# Designing a minibinder against a glutamine amidotransferase-like domain

An exposed strand edge needs backbone hydrogen bonds, while the nonpolar side chains beside it need shelter from water. This site, on a type 1 glutamine amidotransferase-like domain-containing protein from Eubacteriales, presents both within a rim of polar and charged groups.

Target sequence: MVKLISHFSSVGSLIKEEIENKKVAFIPTASLREGYTGYVSSARKLFKKLGAIVTEIDISTEAYSTIQSVFEDADVIYFTGGNSFFLIDQLRKTGTDELLKKELAKGKLMIGESAGAIICAPSI

Starting minibinder, 82 residues: NSPQIIEVIPASPDDQEEVFNLLLNFLKVILGLSEKDAKKFRKEFKKVYKSRKSKSYKKKFKKLLKKIEKKMNELIDLIDVN

The predicted pose of the binder on its target:
């Protein structure tokens, strides 16, 4: 299941039934080099308010075996907005892109936020 | 492998193109959606988006998402999840 959301803090309550009592892998990696990150703290707060069990993990610094264990255990994998090129680069460098393919093929819920994120490509 | 569903939840109508582009980039990076297919879907989106103020818009956009869902599931079926 793939959900694309422009502003999670504004509309995330619409999917409460898919979040409540679920294990959420919360991936802030895209936001880590951004000047404004209020959307990250707002999203984290809303997941907790909706009754999620949140495990926050940065794929750019975490060991692969830990990323794999967290992704396999999670009911939901959530990606914050921010710098999509940094996130994509880190997914490829760490092999996390292959982990995500496998989890998606199993039917895992993946949520991507575009708030404050520019998915539009700067060249390079 | 269960059929996968795509849901797009824009906070406002103005966010819809941004969220659609996020969807295509996700499919390109994670599932290897070809640039040719991505361009085709983006062209179809531009046609549908021109009618965004009409009562038929939601139905047309849902039909486009169903085409993209079908392609996504074809790409997933090529993945061995052993």
């Amino acid at each position: 299941m793939v959900k694309l959301i422009s502003h999670f803090s504004s509309v995330g309550s619409l999917i409460k039934e898919e979040i409540e009592n679920k294990k959420v892998a919360f991936i802030p990696t895209a936001s880590l080099r951004e000047g404004y990150t209020g959307y990250v703290s707002s999203a984290r707060k809303l997941f907790k308010k909706l009754g999620a069990i949140v495990t926050e993990i940065d794929i750019s610094t975490e060991a692969y075996s830990t990323i794999q264990s967290v992704f396999e255990d999670a009911d939901v994998i959530y990606f914050t907005g921010g710098n999509s090129f940094f996130l994509i680069d880190q997914l490829r460098k760490t092999g996390t892109d292959e982990l995500l393919k496998k989890e998606l093929a199993k039917g895992k819920l993946m949520i991507g936020e575009s708030a404050g994120a520019i998915i539009c490509a700067p060249s390079i | 492998n269960s059929p996968q569903i795509i849901e797009v939840i824009p906070a406002s109508p103005d966010d819809q193109e941004e969220v659609f582009n996020l969807l295509l980039n996700f499919l390109k990076v994670i599932l290897g959606l070809s640039e040719k297919d991505a361009k085709k879907f983006r062209k179809e989106f531009k046609k549908v988006y021109k009618s965004r103020k009409s009562k038929s818009y939601k139905k047309k956009f849902k039909k486009l998402l169903k085409k993209i869902e079908k392609k996504m599931n074809e790409l997933i079926d090529l993945i061995d999840v052993n």

The binder's first strand pairs with target Val2, Leu4 and Ser6, and its first helix lies across the neighboring surface. Each candidate is made from the incumbent, the best design so far, and compared with it. All structures and outcomes here come from computational prediction, with no experiment behind them.

## 1. V81I

V81I, in the binder's terminal loop, leaves predicted binding about the same, and the incumbent stays. Val81 only grazes target Lys102 and Ala105, and isoleucine finds no lasting contact. Binder Asp15 also loses its hydrogen bond to target Ser6, at no evident cost.

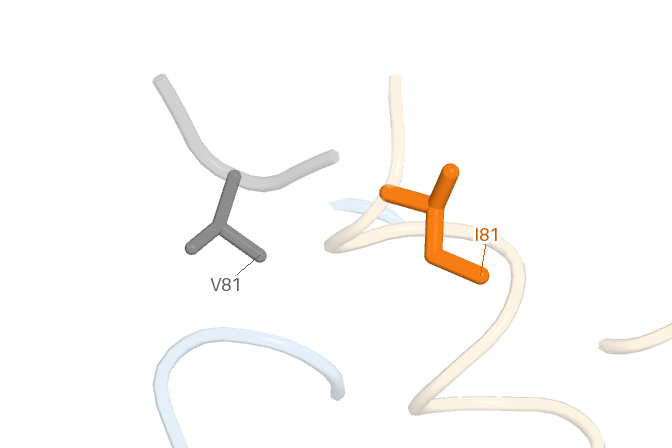
V81I, with the old binder laid onto the new pose, the old side chain gray and the new orange; target residues, blue in close-ups, are too distant to appear here. These views use one predicted model apiece and draw its polar contacts as dashes; the text follows the consensus of the predictions, so the two can differ.

## 2. E7D+I9M+N21M

E7D+I9M+N21M ranks lower and is discarded. In the incumbent's strand, Glu7 forms a salt bridge with target Lys3, and Ile9 rests against target Ile5 and Val11. Binder Asn21, in the first helix, has no steady partner. A shorter acid and the loss of a β-branched residue might unsettle the strand, but the candidate cannot be placed reliably enough to tell.

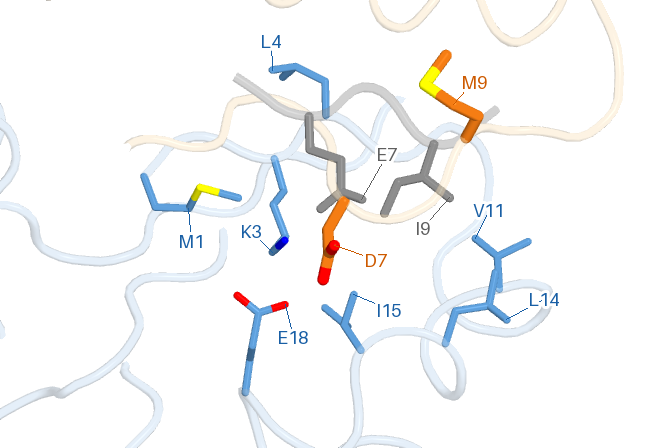
I9M and E7D, laid onto the earlier design's pose, near target Lys3, Leu4, Val11 and Glu18.

## 3. I5Q

I5Q is predicted to strengthen binding greatly, and the candidate becomes the incumbent. At this strand position, both isoleucine and glutamine lie against target Met1 and pair through the backbone with target Val2. Elsewhere, binder Glu18 gains a hydrogen bond to target Ser114. These contacts hardly explain so large a gain, though a polar side chain may suit this end of the strand better.

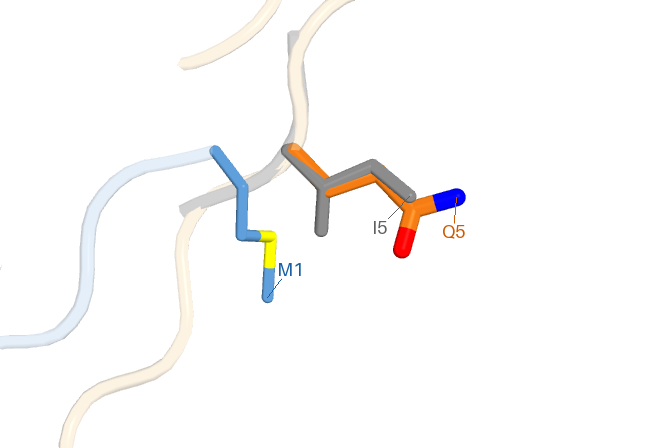
I5Q beside target Met1.

## 4. N25A+K53D+I79V

The predicted effect of N25A+K53D+I79V is positive, and all three mutations are carried forward. In the terminal loop, Ile79 contacts target Lys101, whereas valine also meets Lys102 and Ala105. Ala25, in the first helix, brushes target Ile88 where asparagine has no steady contact, and loop position 53 stays unengaged. Closer nonpolar packing may contribute, but no single mutation can be credited.

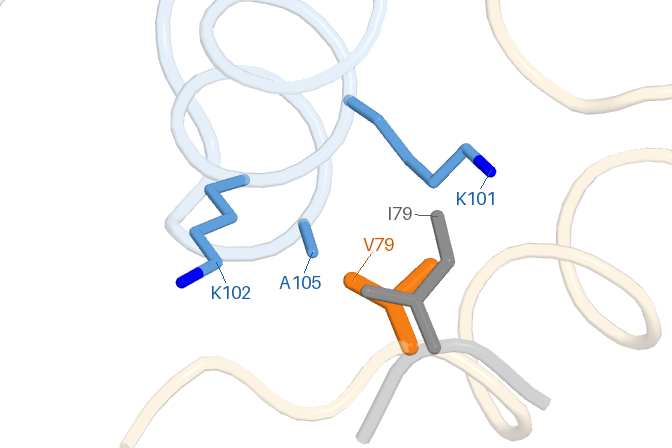
I79V with target Lys101, Lys102 and Ala105.

## 5. Q5W+P10H+E18A

Q5W+P10H+E18A is predicted to weaken binding and is dropped. Binder Trp5 keeps glutamine's contacts, and loop residue His10 adds a light touch on target Val11. In the first helix, Ala18 cannot make glutamate's hydrogen bond to target Ser114, while packing elsewhere shows both gains and losses. The missing bond or the bulky nonpolar ring at position 5 could be responsible.

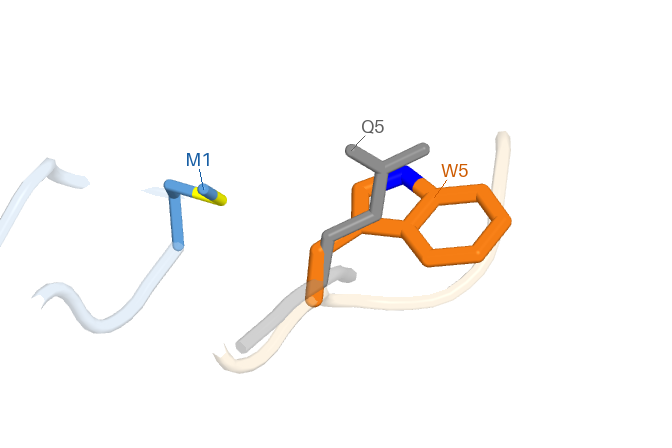
Q5W next to target Met1.

## 6. Q4E+V29L+I30F

Q4E+V29L+I30F ranks far lower, so the incumbent stands. Binder Gln4, just before the strand, hydrogen-bonds to the backbone of target Met1 and Leu104. Glutamate, whose charged side chain has no donor, keeps only the Met1 bond. In the first helix, Leu29 retains target Ile88 but loses Arg92, and Phe30 trades target Lys101 for Phe79 and Leu91. The lost bond and crowding by larger side chains are both plausible causes.

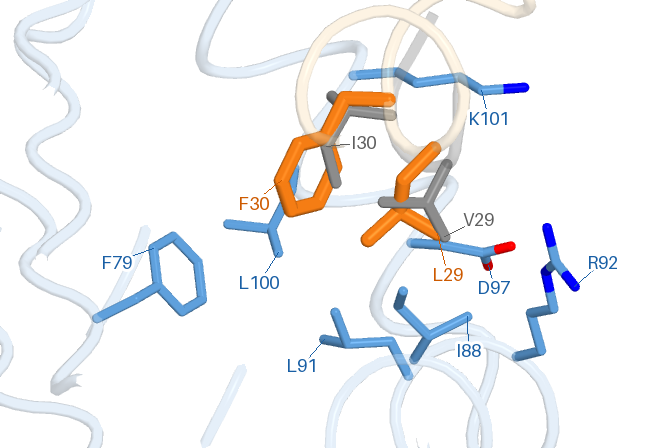
I30F and V29L among target Phe79, Ile88, Leu91, Arg92, Leu100 and Lys101.

## 7. P10A+D15E+E18S

P10A+D15E+E18S ranks higher and takes over as incumbent. In the first helix, Asp15 hydrogen-bonds to target Ser6, while glutamate, one methylene longer, bonds to and lies against both Ser6 and His7. Binder Ser18 gives up the bond to target Ser114, and Ala10, like proline, only skims target Ser6.

Elsewhere, binder Ala11 loses its hold on target Ser6 and His7, Asn21 gains target Ile119, and Phe26 exchanges target Val2 for Leu4 and Phe79. The longer reach of Glu15 is an attractive explanation, although this candidate does not isolate it.

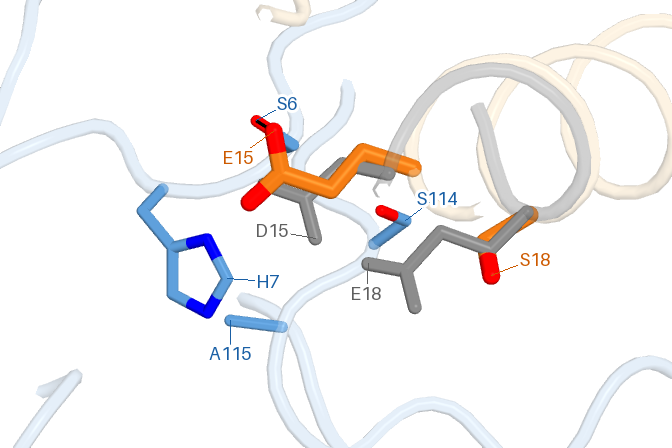
D15E and E18S with target Ser6, His7, Ser114 and Ala115.

## 8. S18E

The reversion S18E has a neutral predicted effect, and Ser18 is retained. Either residue makes only glancing contact with target Ser114 and Ile119, and glutamate does not recover its earlier hydrogen bond. This suggests that E18S contributes little to the gain in candidate 7.

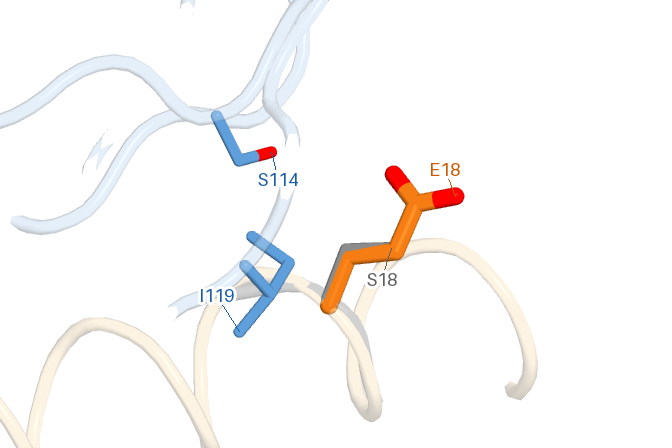
S18E near target Ser114 and Ile119.

## 9. E15Y

With E15Y, the predicted effect is negative, so Glu15 stays. Tyrosine still lies against target Ser6 and His7 but hydrogen-bonds to neither, and binder Asn21 and Phe26 lose some packing farther along the helix. Since both aspartate and glutamate bond to this target loop, it appears to prefer a carboxylate to an aromatic cover.

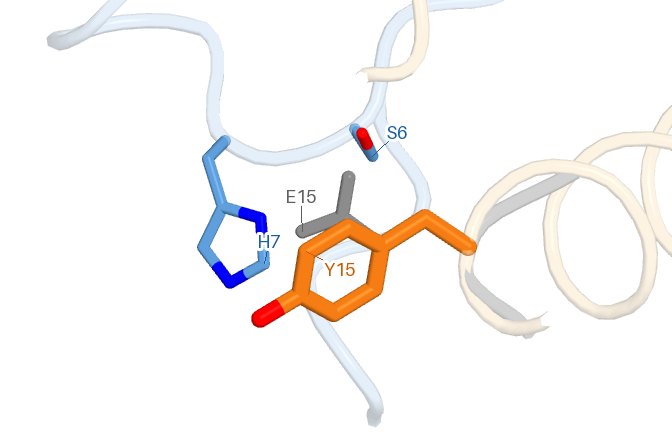
E15Y beside target Ser6 and His7.

## 10. Q4I+Q5Y+I6L

Q4I+Q5Y+I6L ranks below the incumbent and is set aside. Binder Ile4 cannot reproduce glutamine's hydrogen bonds to target Met1 and Leu104. In the strand, Tyr5 preserves the existing contacts and Leu6 settles more closely against target Val2. New hydrogen bonds, from binder Ser2 to target Ala105 and binder Ser18 to target Ser114, do not rescue the candidate. As in candidate 6, replacing Gln4 is a possible cause.

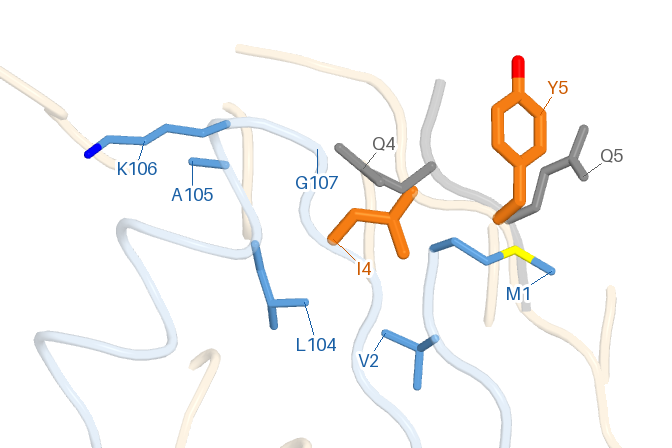
Q4I and Q5Y with target Met1, Val2 and Leu104 through Gly107.

## 11. F26M

F26M makes little difference to predicted binding and is not adopted. From the first helix, Phe26 contacts target Leu4, Phe79, Leu87, Ile88 and Met110, of which methionine keeps only Phe79. The contacts do not explain this tolerance. Perhaps a flexible nonpolar chain still excludes enough water from the patch.

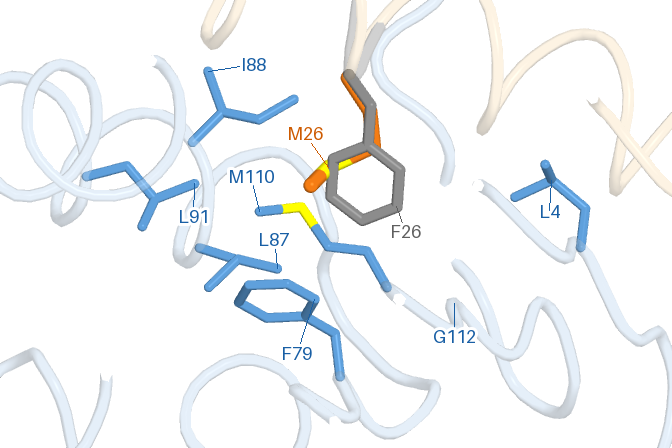
F26M amid target Leu4, Phe79, Leu87, Ile88 and Met110.

## 12. E7R+I76M+V81A

E7R+I76M+V81A is predicted to weaken binding sharply and is rejected. Binder Arg7 preserves the backbone pairing with target Val2 and Leu4, but puts a positive charge beside target Lys3 in place of a salt bridge. Met76, in the third helix, adds contact with target Leu104, while Ala81 loses valine's contact with target Ala105. Charge repulsion is the likeliest explanation, although the other mutations may share in the loss.

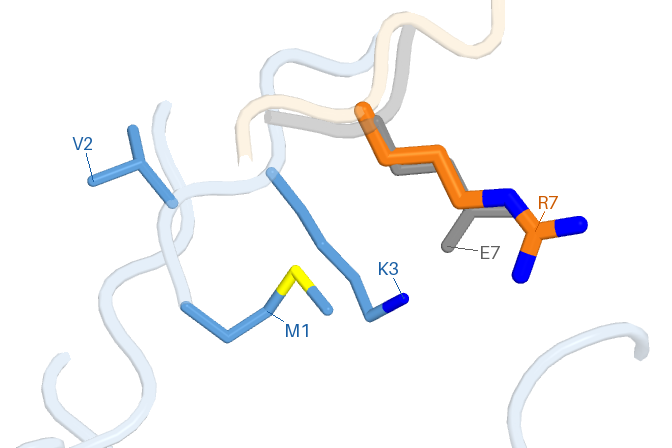
E7R alongside target Met1, Val2 and Lys3.

## 13. E7R+V19K+F26A

For E7R+V19K+F26A, the predicted effect is strongly negative, and the incumbent remains. No trustworthy complex emerges, so only the old contacts can guide us. Binder Val19, in the first helix, sits against target Leu4, Ile5 and Ser6, where lysine would probably bury a charge. Ala26 removes the ring covering the target's nonpolar patch, and Arg7 again reverses the charge facing target Lys3. Any of these could contribute.

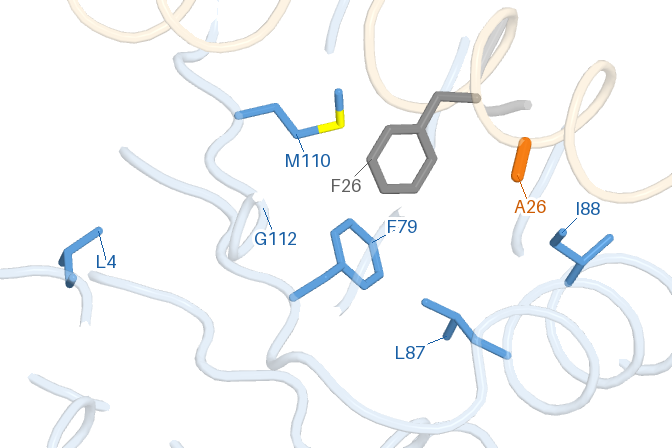
F26A with target Leu4, Phe79, Leu87, Ile88 and Met110.

## 14. E35Q

E35Q, in the second helix, ranks level with the incumbent and is not kept. Glutamate grazes target Pro122 and Ile124, and glutamine grazes Ser123 and Ile124. With no salt bridge to lose, the charge seems dispensable.

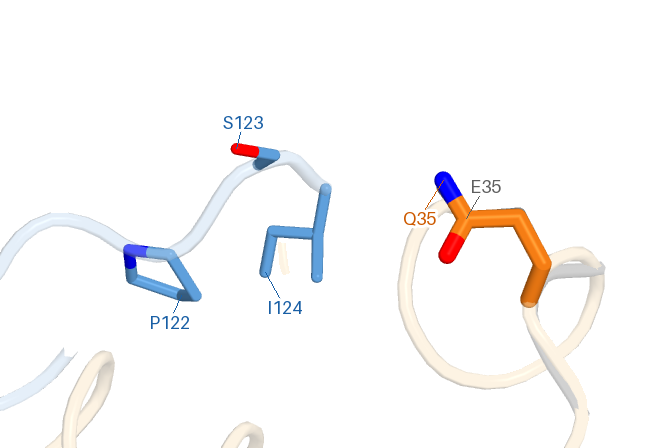
E35Q near target Pro122, Ser123 and Ile124.

## 15. V8Y

V8Y ranks far lower, so the binder keeps Val8. Both side chains make only faint contact with target Leu4, but with tyrosine in the strand, binder Leu22 loses target Leu4 and Gly112, and Phe26 also loses Leu4. The large ring may disturb how the binder's helix sits against its own strand. A residue can evidently matter while scarcely meeting the target.

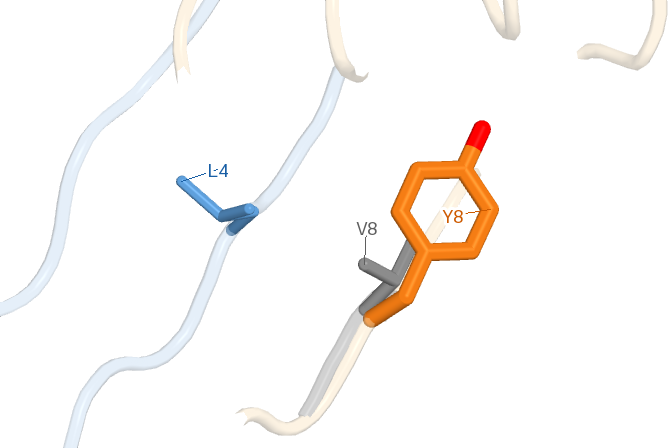
V8Y beside target Leu4.

## 16. K39P

Predicted binding is essentially unchanged by K39P, and the incumbent holds. Neither residue at this second-helix position has a steady target contact. Proline often disrupts helices, so the neutral result is no assurance that the binder's stability is unaffected.

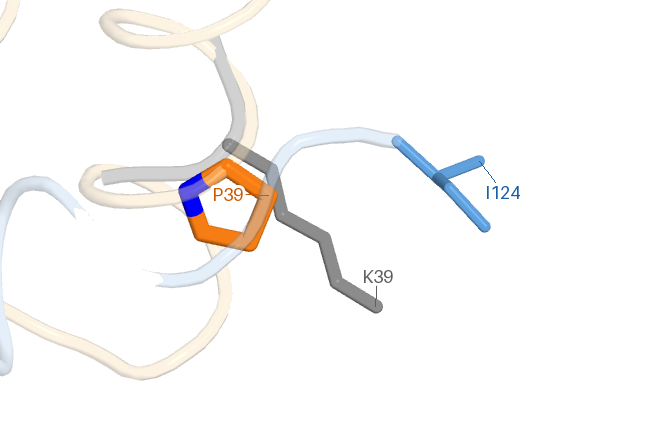
K39P with target Ile124.

## 17. Q5I+V19Q+R42I

Q5I+V19Q+R42I is predicted to weaken binding greatly and is discarded. Its placement on the target is too uncertain to assign contacts. Q5I undoes the large gain of candidate 3, Gln19 puts a polar amide where valine meets the target strand, and Ile42 replaces a second-helix arginine that leans on target Pro122. The reversion alone might account for much of the loss.

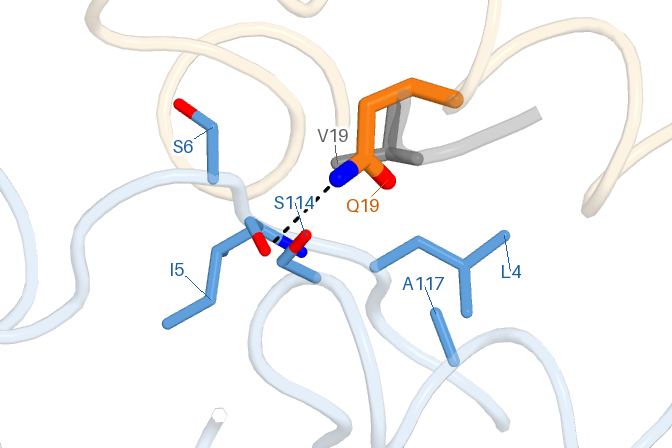
V19Q with target Leu4, Ile5, Ser6, Ser114 and Ala117.

## The final design and what the target asks of it

The best design is candidate 7, which carries I5Q+P10A+D15E+E18S+N25A+K53D+I79V. It ranks far higher than the start, and its interface is predicted with confidence.

Final sequence: NSPQQIEVIAASPDEQESVFNLLLAFLKVILGLSEKDAKKFRKEFKKVYKSRDSKSYKKKFKKLLKKIEKKMNELIDLVDVN

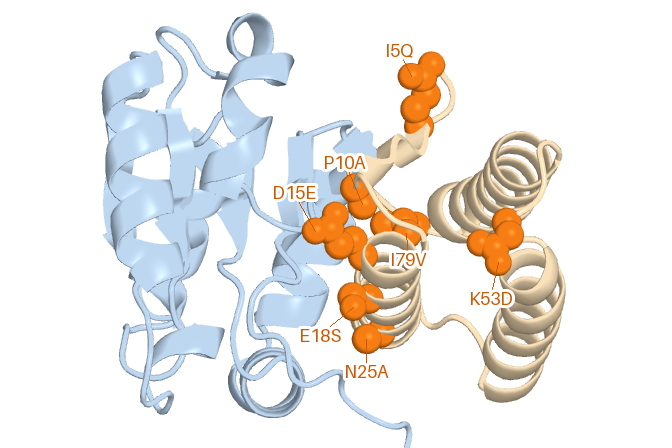
The whole final complex, with the target pale blue, the binder pale orange and side chains that differ from the start as orange spheres.

The predictions favor a binder strand that pairs with the target's edge through positions 5, 7 and 9, supported by well-placed polar side chains. Glutamine over isoleucine at position 5 is the clearest single gain, and Glu15, which bonds to target Ser6 and His7, outranks tyrosine. Evidence from combined mutations also supports Gln4 for bonding to the target backbone, Glu7 opposite target Lys3, and Ile9 against target Ile5 and Val11.

Beside the strand, the favored design covers the target with nonpolar Val19, Leu22, Leu23, Ala25, Phe26, Val29, Ile30 and Leu31, while Ile76 and Val79 lie against target Ala105. Methionine is tolerated at binder position 26, as are the single substitutions tried at 18, 35, 39 and 81.

The predictions argue directly against tyrosine at binder positions 8 and 15. Less certainly, because these mutations come in groups, they disfavor aromatic rings at 5, a positive charge at 7, polar or charged side chains at 19, and added bulk at 29 and 30.